Biochemist: The target is molybdopterin-converting factor subunit 2, with this sequence: MSTNFGLLGAHISAEPISAPDIATAETGAVVLFDGIVRNHDSGRGVKLLTYTAHPSAQQEIERVAADVAAAFPAVRLWCAHRTGPLEIGESAFIVAAASAHRKDAFEAASTCADRVKAEVPIWKEQLHTDDTTTWVGLE

The starting binder is: QSKPPEILKERELELNGKPILVSEFVASSGKKKLAVFEKKDRRLRPLQLALKIKDNTFEVGGKKANIDVIELLKKHGIELVIKNPKNYKLVKFQ

Structural biologist: Every structure and outcome here is a prediction from a modeled interface, not a measurement.

Biochemist: What does changing the binder's lysine 33 to phenylalanine do?

Structural biologist: Lys33, on strand 3, hydrogen-bonds to the target's Thr52, touches Trp135 and forms a salt bridge with Glu125. The design is superior by the score and becomes the running best. Phe33 rests against Thr52 while the binder's Lys31 takes over the salt bridge, so the ring probably adds nonpolar packing without sacrificing the charge pair.

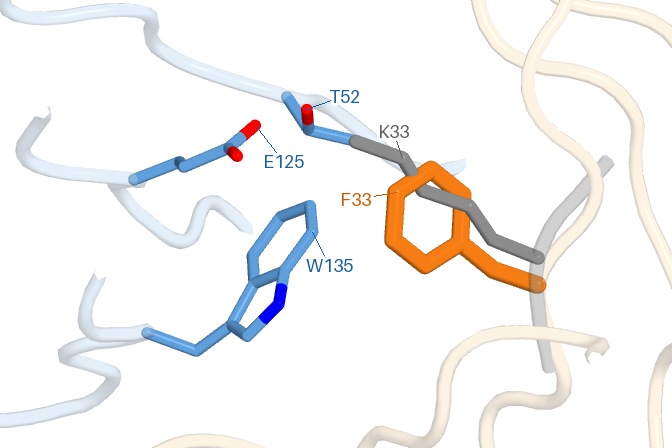
Lysine 33 to phenylalanine near the target's Thr52, Glu125 and Trp135, with the old side chain gray, the new one orange and target residues blue. The close-ups each come from a single predicted structure, whose polar contacts are dashed; a bond that most other predictions lack is treated as absent in the text.

Biochemist: And glutamate 10 to tyrosine?

Structural biologist: Glu10, on strand 1, only grazes the target's His54. The result is far inferior by the score. Tyr10 finds no lasting partner, and the binder's Arg43 loses a salt bridge to the target's Asp67, though these contacts hardly explain so large a drop.

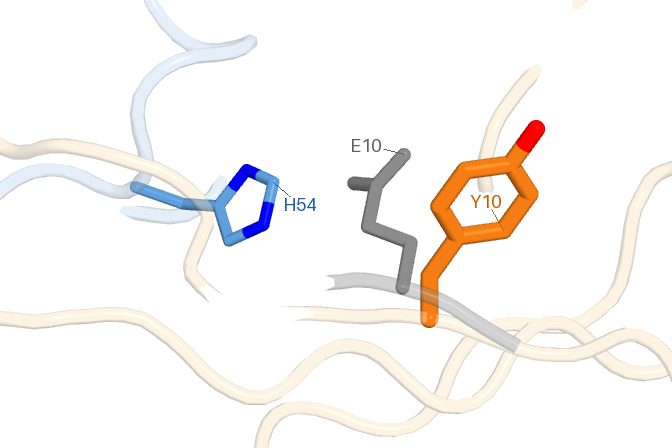
Glutamate 10 to tyrosine beside the target's His54.

Biochemist: What about isoleucine 7 to leucine with glutamate 10 to histidine?

Structural biologist: Ile7, also on strand 1, lies against the target's His54 and Pro55, while Glu10 brushes His54. This pair is far inferior to the running best. Leu7 scarcely reaches Pro55, and His10 makes no stable contact. Leucine's different branching may fit poorly, but either substitution could be responsible.

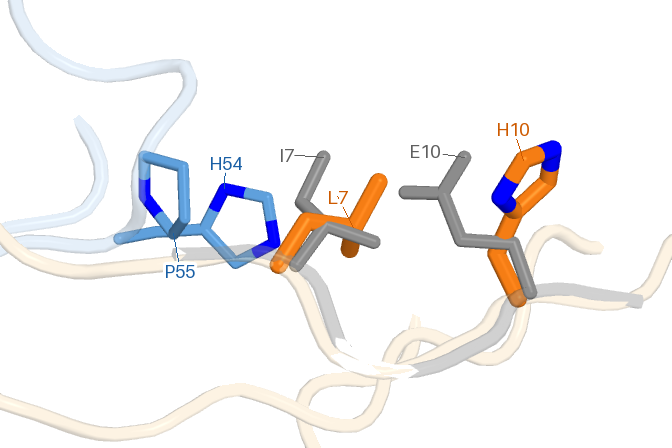
Isoleucine 7 to leucine and glutamate 10 to histidine near the target's His54 and Pro55.

Biochemist: How does phenylalanine 37 to methionine fare?

Structural biologist: Phe37, on strand 3, contacts the target's His54 and Pro121. By the score, methionine is superior, giving a new running best. It keeps both partners, and its flexibility may let neighbors settle: the binder's Leu44 reaches the target's Glu60, Arg43 packs against Glu119, and Arg42 replaces Arg43 in pairing with the target's Asp67.

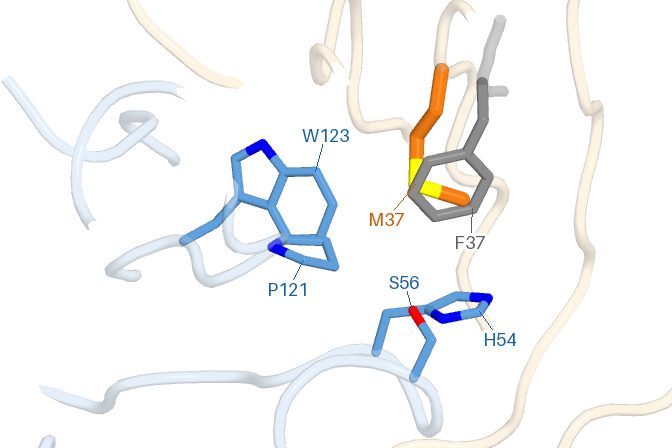
Phenylalanine 37 to methionine among the target's His54, Ser56, Pro121 and Trp123.

Biochemist: And the binder's lysine 63 to tyrosine?

Structural biologist: This loop lysine hydrogen-bonds to the target's Ser42. The score is essentially unchanged, so the running best stands. Tyr63 hydrogen-bonds to the target's Arg44 and His128 and touches Thr134 and Val136, perhaps only compensating for the lost bond.

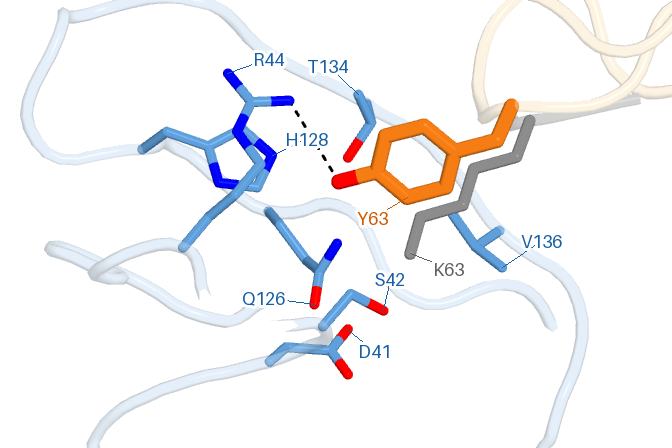
Lysine 63 to tyrosine near the target's Ser42, Arg44, His128, Thr134 and Val136.

Biochemist: Suppose we change proline 5 to valine and leucine 49 to lysine?

Structural biologist: Pro5, in a loop, touches the target's Pro55, and Leu49, on strand 4, touches Trp123. The design is far inferior by the score. The binder cannot be placed reliably, so its new contacts are unknown. A charge on a nonpolar patch could be costly, but the substitutions are not separated.

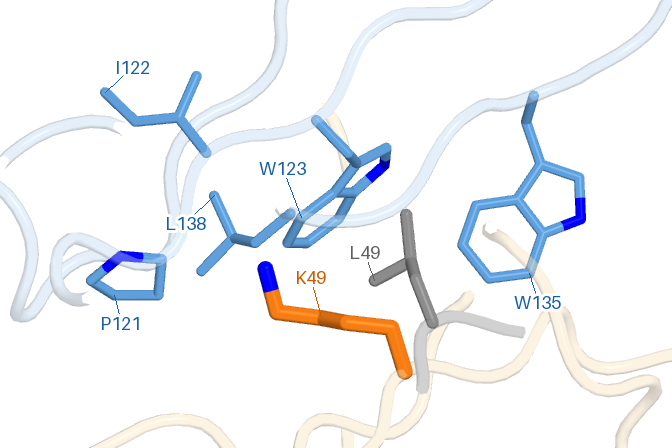
Leucine 49 to lysine near the target's Pro121, Trp123 and Trp135.

Biochemist: What about arginine 42 to proline with arginine 43 to glutamate?

Structural biologist: The binder's loop residue Arg42 pairs with the target's Asp67 and makes a backbone hydrogen bond to its Arg63. Arg43, on strand 4, pairs with the target's Glu119, despite sitting near Arg63 and Arg115. The combination comes out far inferior. Both salt bridges vanish and Glu43 faces the like-charged Glu119, which together probably explain the drop.

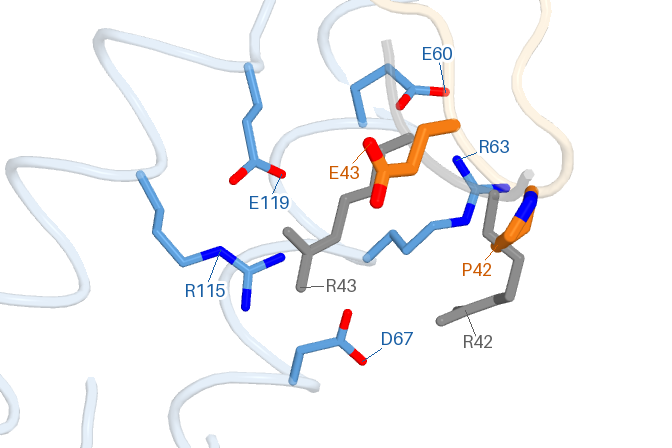
Arginine 42 to proline and arginine 43 to glutamate near the target's Arg63, Asp67, Arg115 and Glu119.

Biochemist: And proline 46 to leucine?

Structural biologist: Pro46, on strand 4, nestles against the target's Glu119 and Pro121. The score puts leucine far below the running best. It reaches the target's Trp123 and Leu138 instead, while the binder's Ala35 loses Trp123 and Met37 loses Pro121. The longer side chain seems to displace its neighbors.

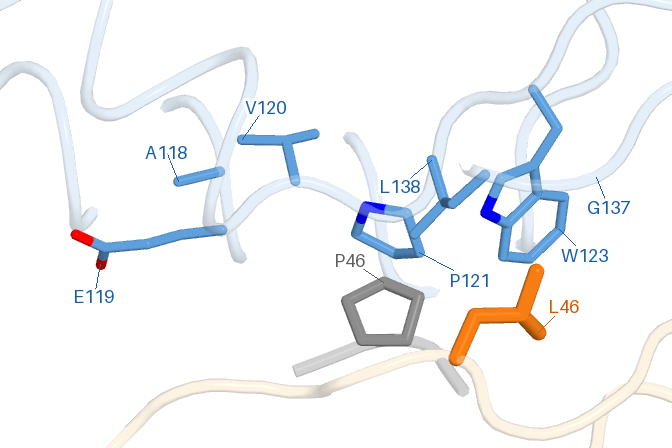
Proline 46 to leucine near the target's Glu119, Pro121, Trp123 and Leu138.

Biochemist: What happens with serine 23 to threonine?

Structural biologist: Ser23, on strand 2, touches and hydrogen-bonds to the target's His54. Threonine is far inferior by the score. It still touches His54, but the hydrogen bond goes, as does the contact from the binder's Ile7. The extra methyl may crowd this spot.

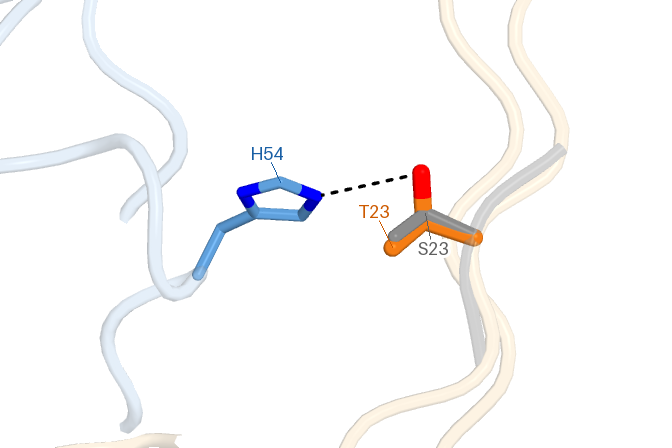
Serine 23 to threonine beside the target's His54.

Biochemist: And arginine 43 to lysine?

Structural biologist: Arg43 lies against the target's Arg63 and Glu119, forming a salt bridge with the latter. The lysine design is inferior by the score. Those contacts survive, so the cause is unclear; arginine's broader charged group may engage Glu119 better.

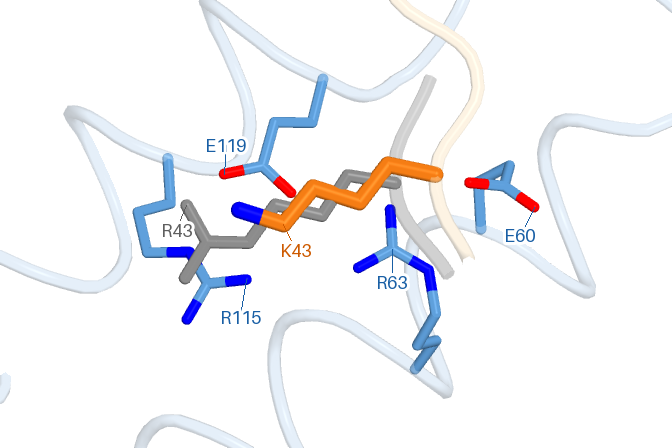
Arginine 43 to lysine among the target's Glu60, Arg63, Arg115 and Glu119.

Biochemist: How about proline 5 to valine with glutamate 10 to isoleucine?

Structural biologist: Pro5 touches the target's Pro55, and Glu10 skims His54. By the score, the pair is inferior. Val5 keeps Pro55, while Ile10 has no lasting partner. The contacts reveal little about which substitution costs more.

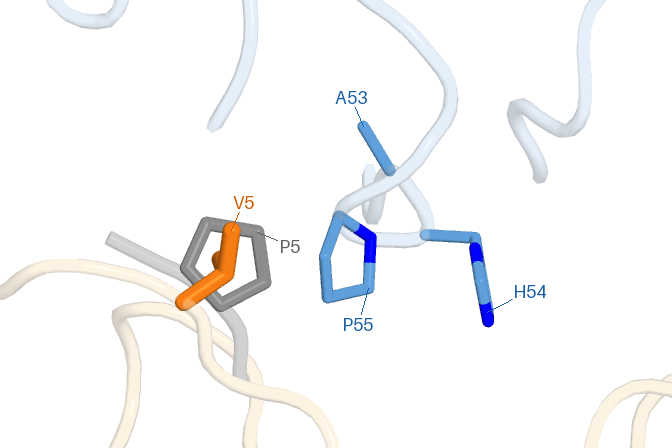
Proline 5 to valine near the target's Ala53, His54 and Pro55.

Biochemist: And valine 60 to leucine with lysine 63 to tyrosine?

Structural biologist: In this binder loop, Val60 has no stable target contact, and Lys63 bonds to the target's Ser42. The design proves superior by the score and becomes the running best. Leu60 brushes the target's Trp135 and Tyr63 rests on Val136. The binder's Leu49 also gains Trp135, and Gly61 forms a backbone-to-backbone hydrogen bond with it. Since Tyr63 alone made no difference, Leu60 probably helps seat the loop, by itself or together with the tyrosine.

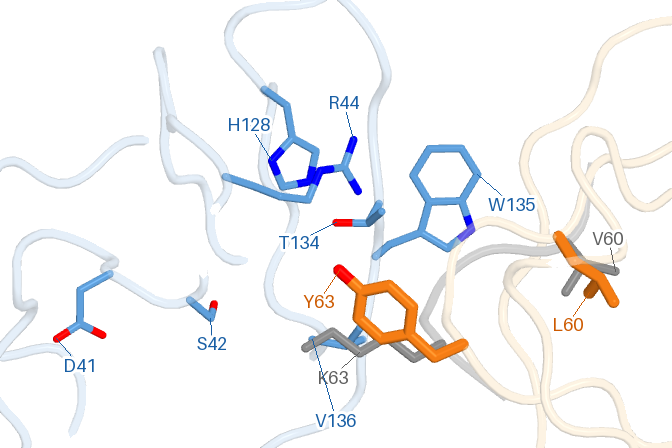
Valine 60 to leucine and lysine 63 to tyrosine near the target's Ser42, Trp135 and Val136.

Biochemist: What does glutamate 6 to phenylalanine do?

Structural biologist: Glu6, on strand 1, just reaches the target's Pro55. The outcome is far inferior by the score. Phe6 engages no further, and the binder's Phe33 and Gly61 both lose the target's Trp135, suggesting a shift across the interface.

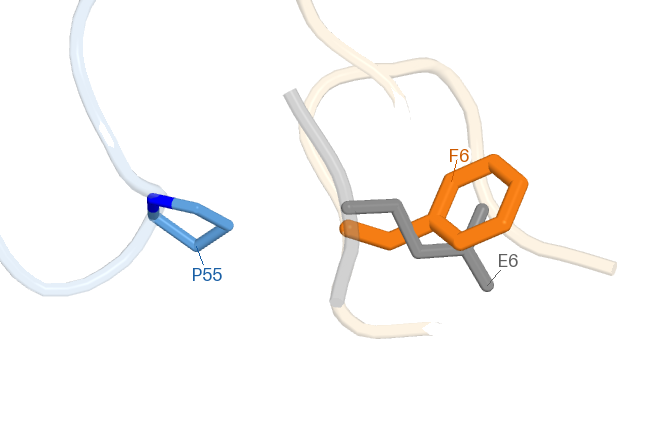
Glutamate 6 to phenylalanine beside the target's Pro55.

Biochemist: And serine 23 to threonine on the present running best?

Structural biologist: Ser23 still touches and bonds to the target's His54. The score rates threonine inferior. This time the hydrogen bond survives, yet the binder's Ile7 again loses His54, pointing to crowding rather than a missing bond alone.

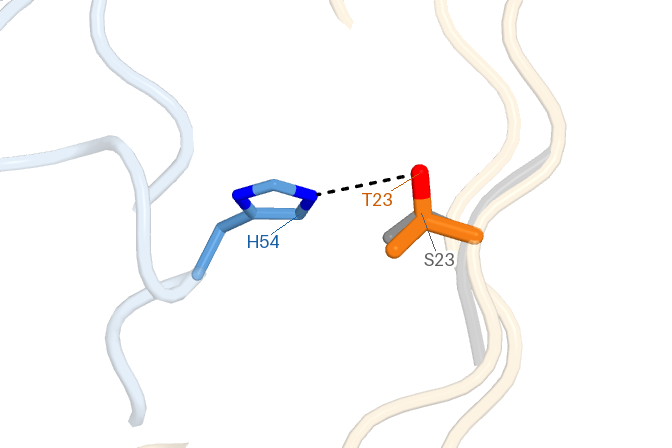
Serine 23 to threonine next to the target's His54.

Biochemist: What about methionine 37 to arginine with leucine 44 to tyrosine?

Structural biologist: Met37 contacts the target's His54 and Pro121, and Leu44, on the binder's strand 4, contacts the target's Glu60. Together the substitutions are far inferior. Arg37 has no stable partner, Tyr44 takes over both of methionine's, and the binder's Ser23 loses His54. That rearrangement may be the cost, though neither change is isolated.

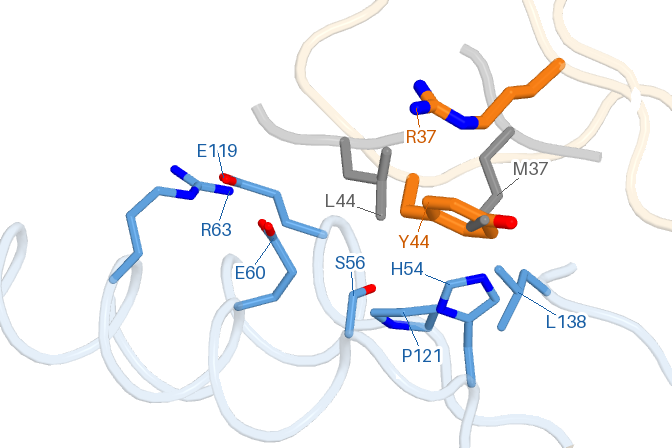
Methionine 37 to arginine and leucine 44 to tyrosine near the target's His54, Glu60 and Pro121.

Biochemist: And alanine 35 to leucine?

Structural biologist: Ala35, on strand 3, sits against the target's Trp123. Leucine leaves the design far inferior by the score. It contacts the target's His54 and Pro121 instead, while the binder's Phe25 and Phe33 lose Thr52, and Phe33 loses Trp135. There seems to be room only for a small side chain.

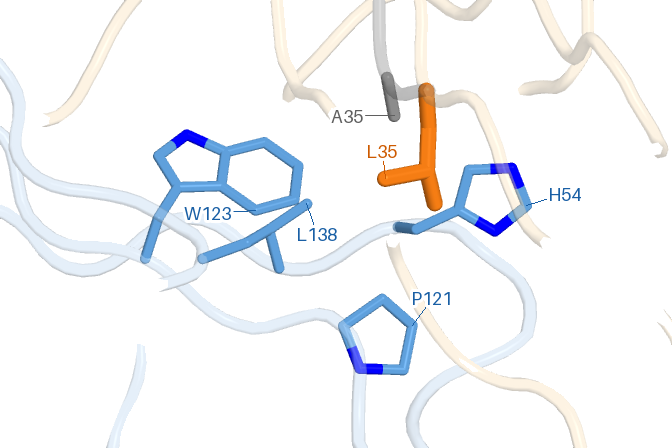
Alanine 35 to leucine among the target's His54, Pro121, Trp123 and Leu138.

Biochemist: How do arginine 45 to tryptophan and leucine 51 to glycine fare?

Structural biologist: On strand 4, Arg45 grazes the target's Ala118 and Leu51 lies against Trp135. This design is far inferior to the running best. Trp45 reaches the target's Glu119, but Gly51 and the binder's Leu49 both lack contact with Trp135. Uncovering that tryptophan is a plausible cause, although Trp45 may contribute.

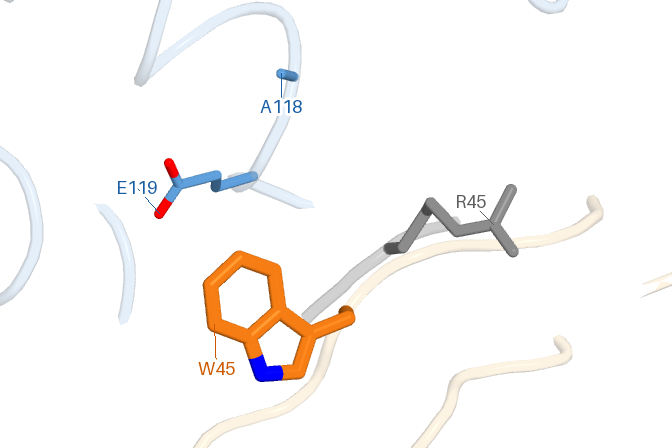
Arginine 45 to tryptophan near the target's Ala118 and Glu119.

Biochemist: And isoleucine 7 to leucine with glutamate 10 to glutamine?

Structural biologist: Ile7 covers the target's His54 and Pro55, with Glu10 at the fringe of His54. By the score, the result is far inferior. Both new residues make only glancing contact, and the binder's Gly61 loses its bond to the target's Trp135. Looser packing, the lost charge or both could matter.

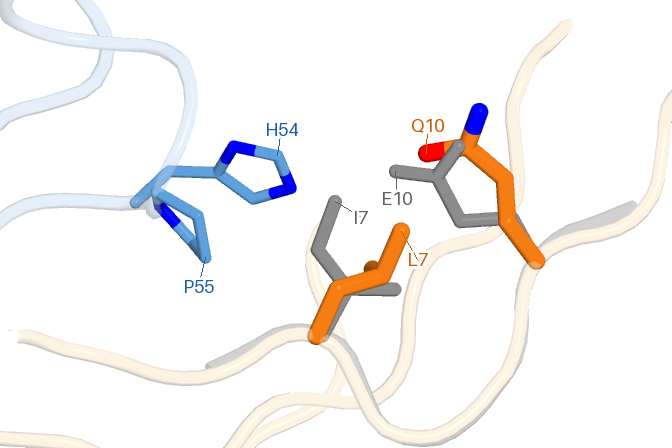
Isoleucine 7 to leucine and glutamate 10 to glutamine beside the target's His54 and Pro55.

Biochemist: What about serine 23 to asparagine?

Structural biologist: Ser23 supplies a hydrogen bond and packing to the target's His54. Asparagine is far inferior by the score. It keeps both, but the backbone bond to the target's Trp135 slips from the binder's Gly61 to Gly62. As with threonine, extra bulk may disturb the fit.

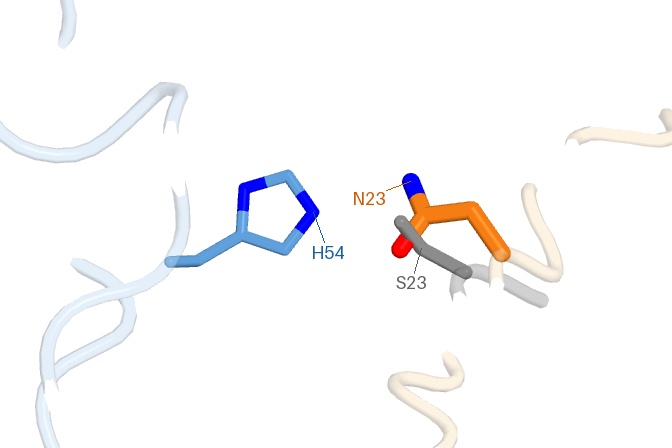
Serine 23 to asparagine beside the target's His54.

Biochemist: Which design is best overall?

Structural biologist: The one carrying lysine 33 to phenylalanine, phenylalanine 37 to methionine, valine 60 to leucine and lysine 63 to tyrosine. It is far superior to the start by the score, with a confidently predicted interface: QSKPPEILKERELELNGKPILVSEFVASSGKKFLAVMEKKDRRLRPLQLALKIKDNTFELGGYKANIDVIELLKKHGIELVIKNPKNYKLVKFQ

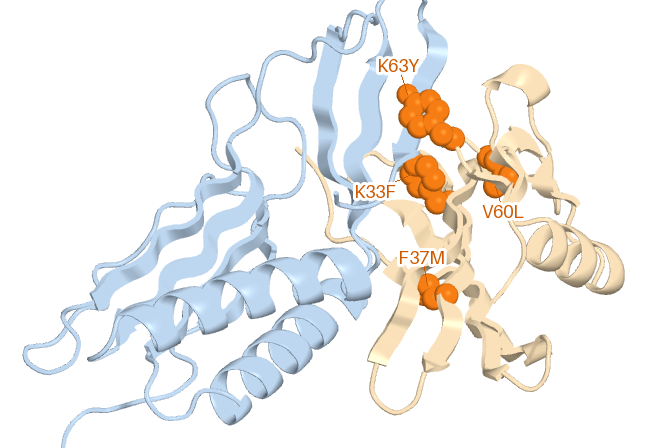
The final complex, with the target pale blue, the binder pale orange and side chains that differ from the start as orange spheres.

Biochemist: So what does this target want from a binder?

Structural biologist: The predictions favor close, mostly nonpolar packing. The target's His54 and Pro55 suit the binder's Ile7 and Phe25, with small, polar Ser23 bonding to His54. Around the target's Pro121 and Trp123, they favor flexible Met37 and compact Ala35 and Pro46. The target's Trp135 takes hydrophobic cover from Phe33, Leu49 and Leu51, plus a backbone bond from the loop carrying Leu60 and Tyr63. Positive side chains at binder positions 31, 42 and 43 meet the target's Glu125, Asp67 and Glu119, with arginine preferred at 43.

They disfavor extra bulk at binder positions 23, 35 and 46, and aromatic replacements for Glu6 or Glu10, even though those glutamates hardly touch the target. Designs that put a charge at 37 or 49, or strip the side chain from 51, also fare poorly, though those changes appear only in pairs.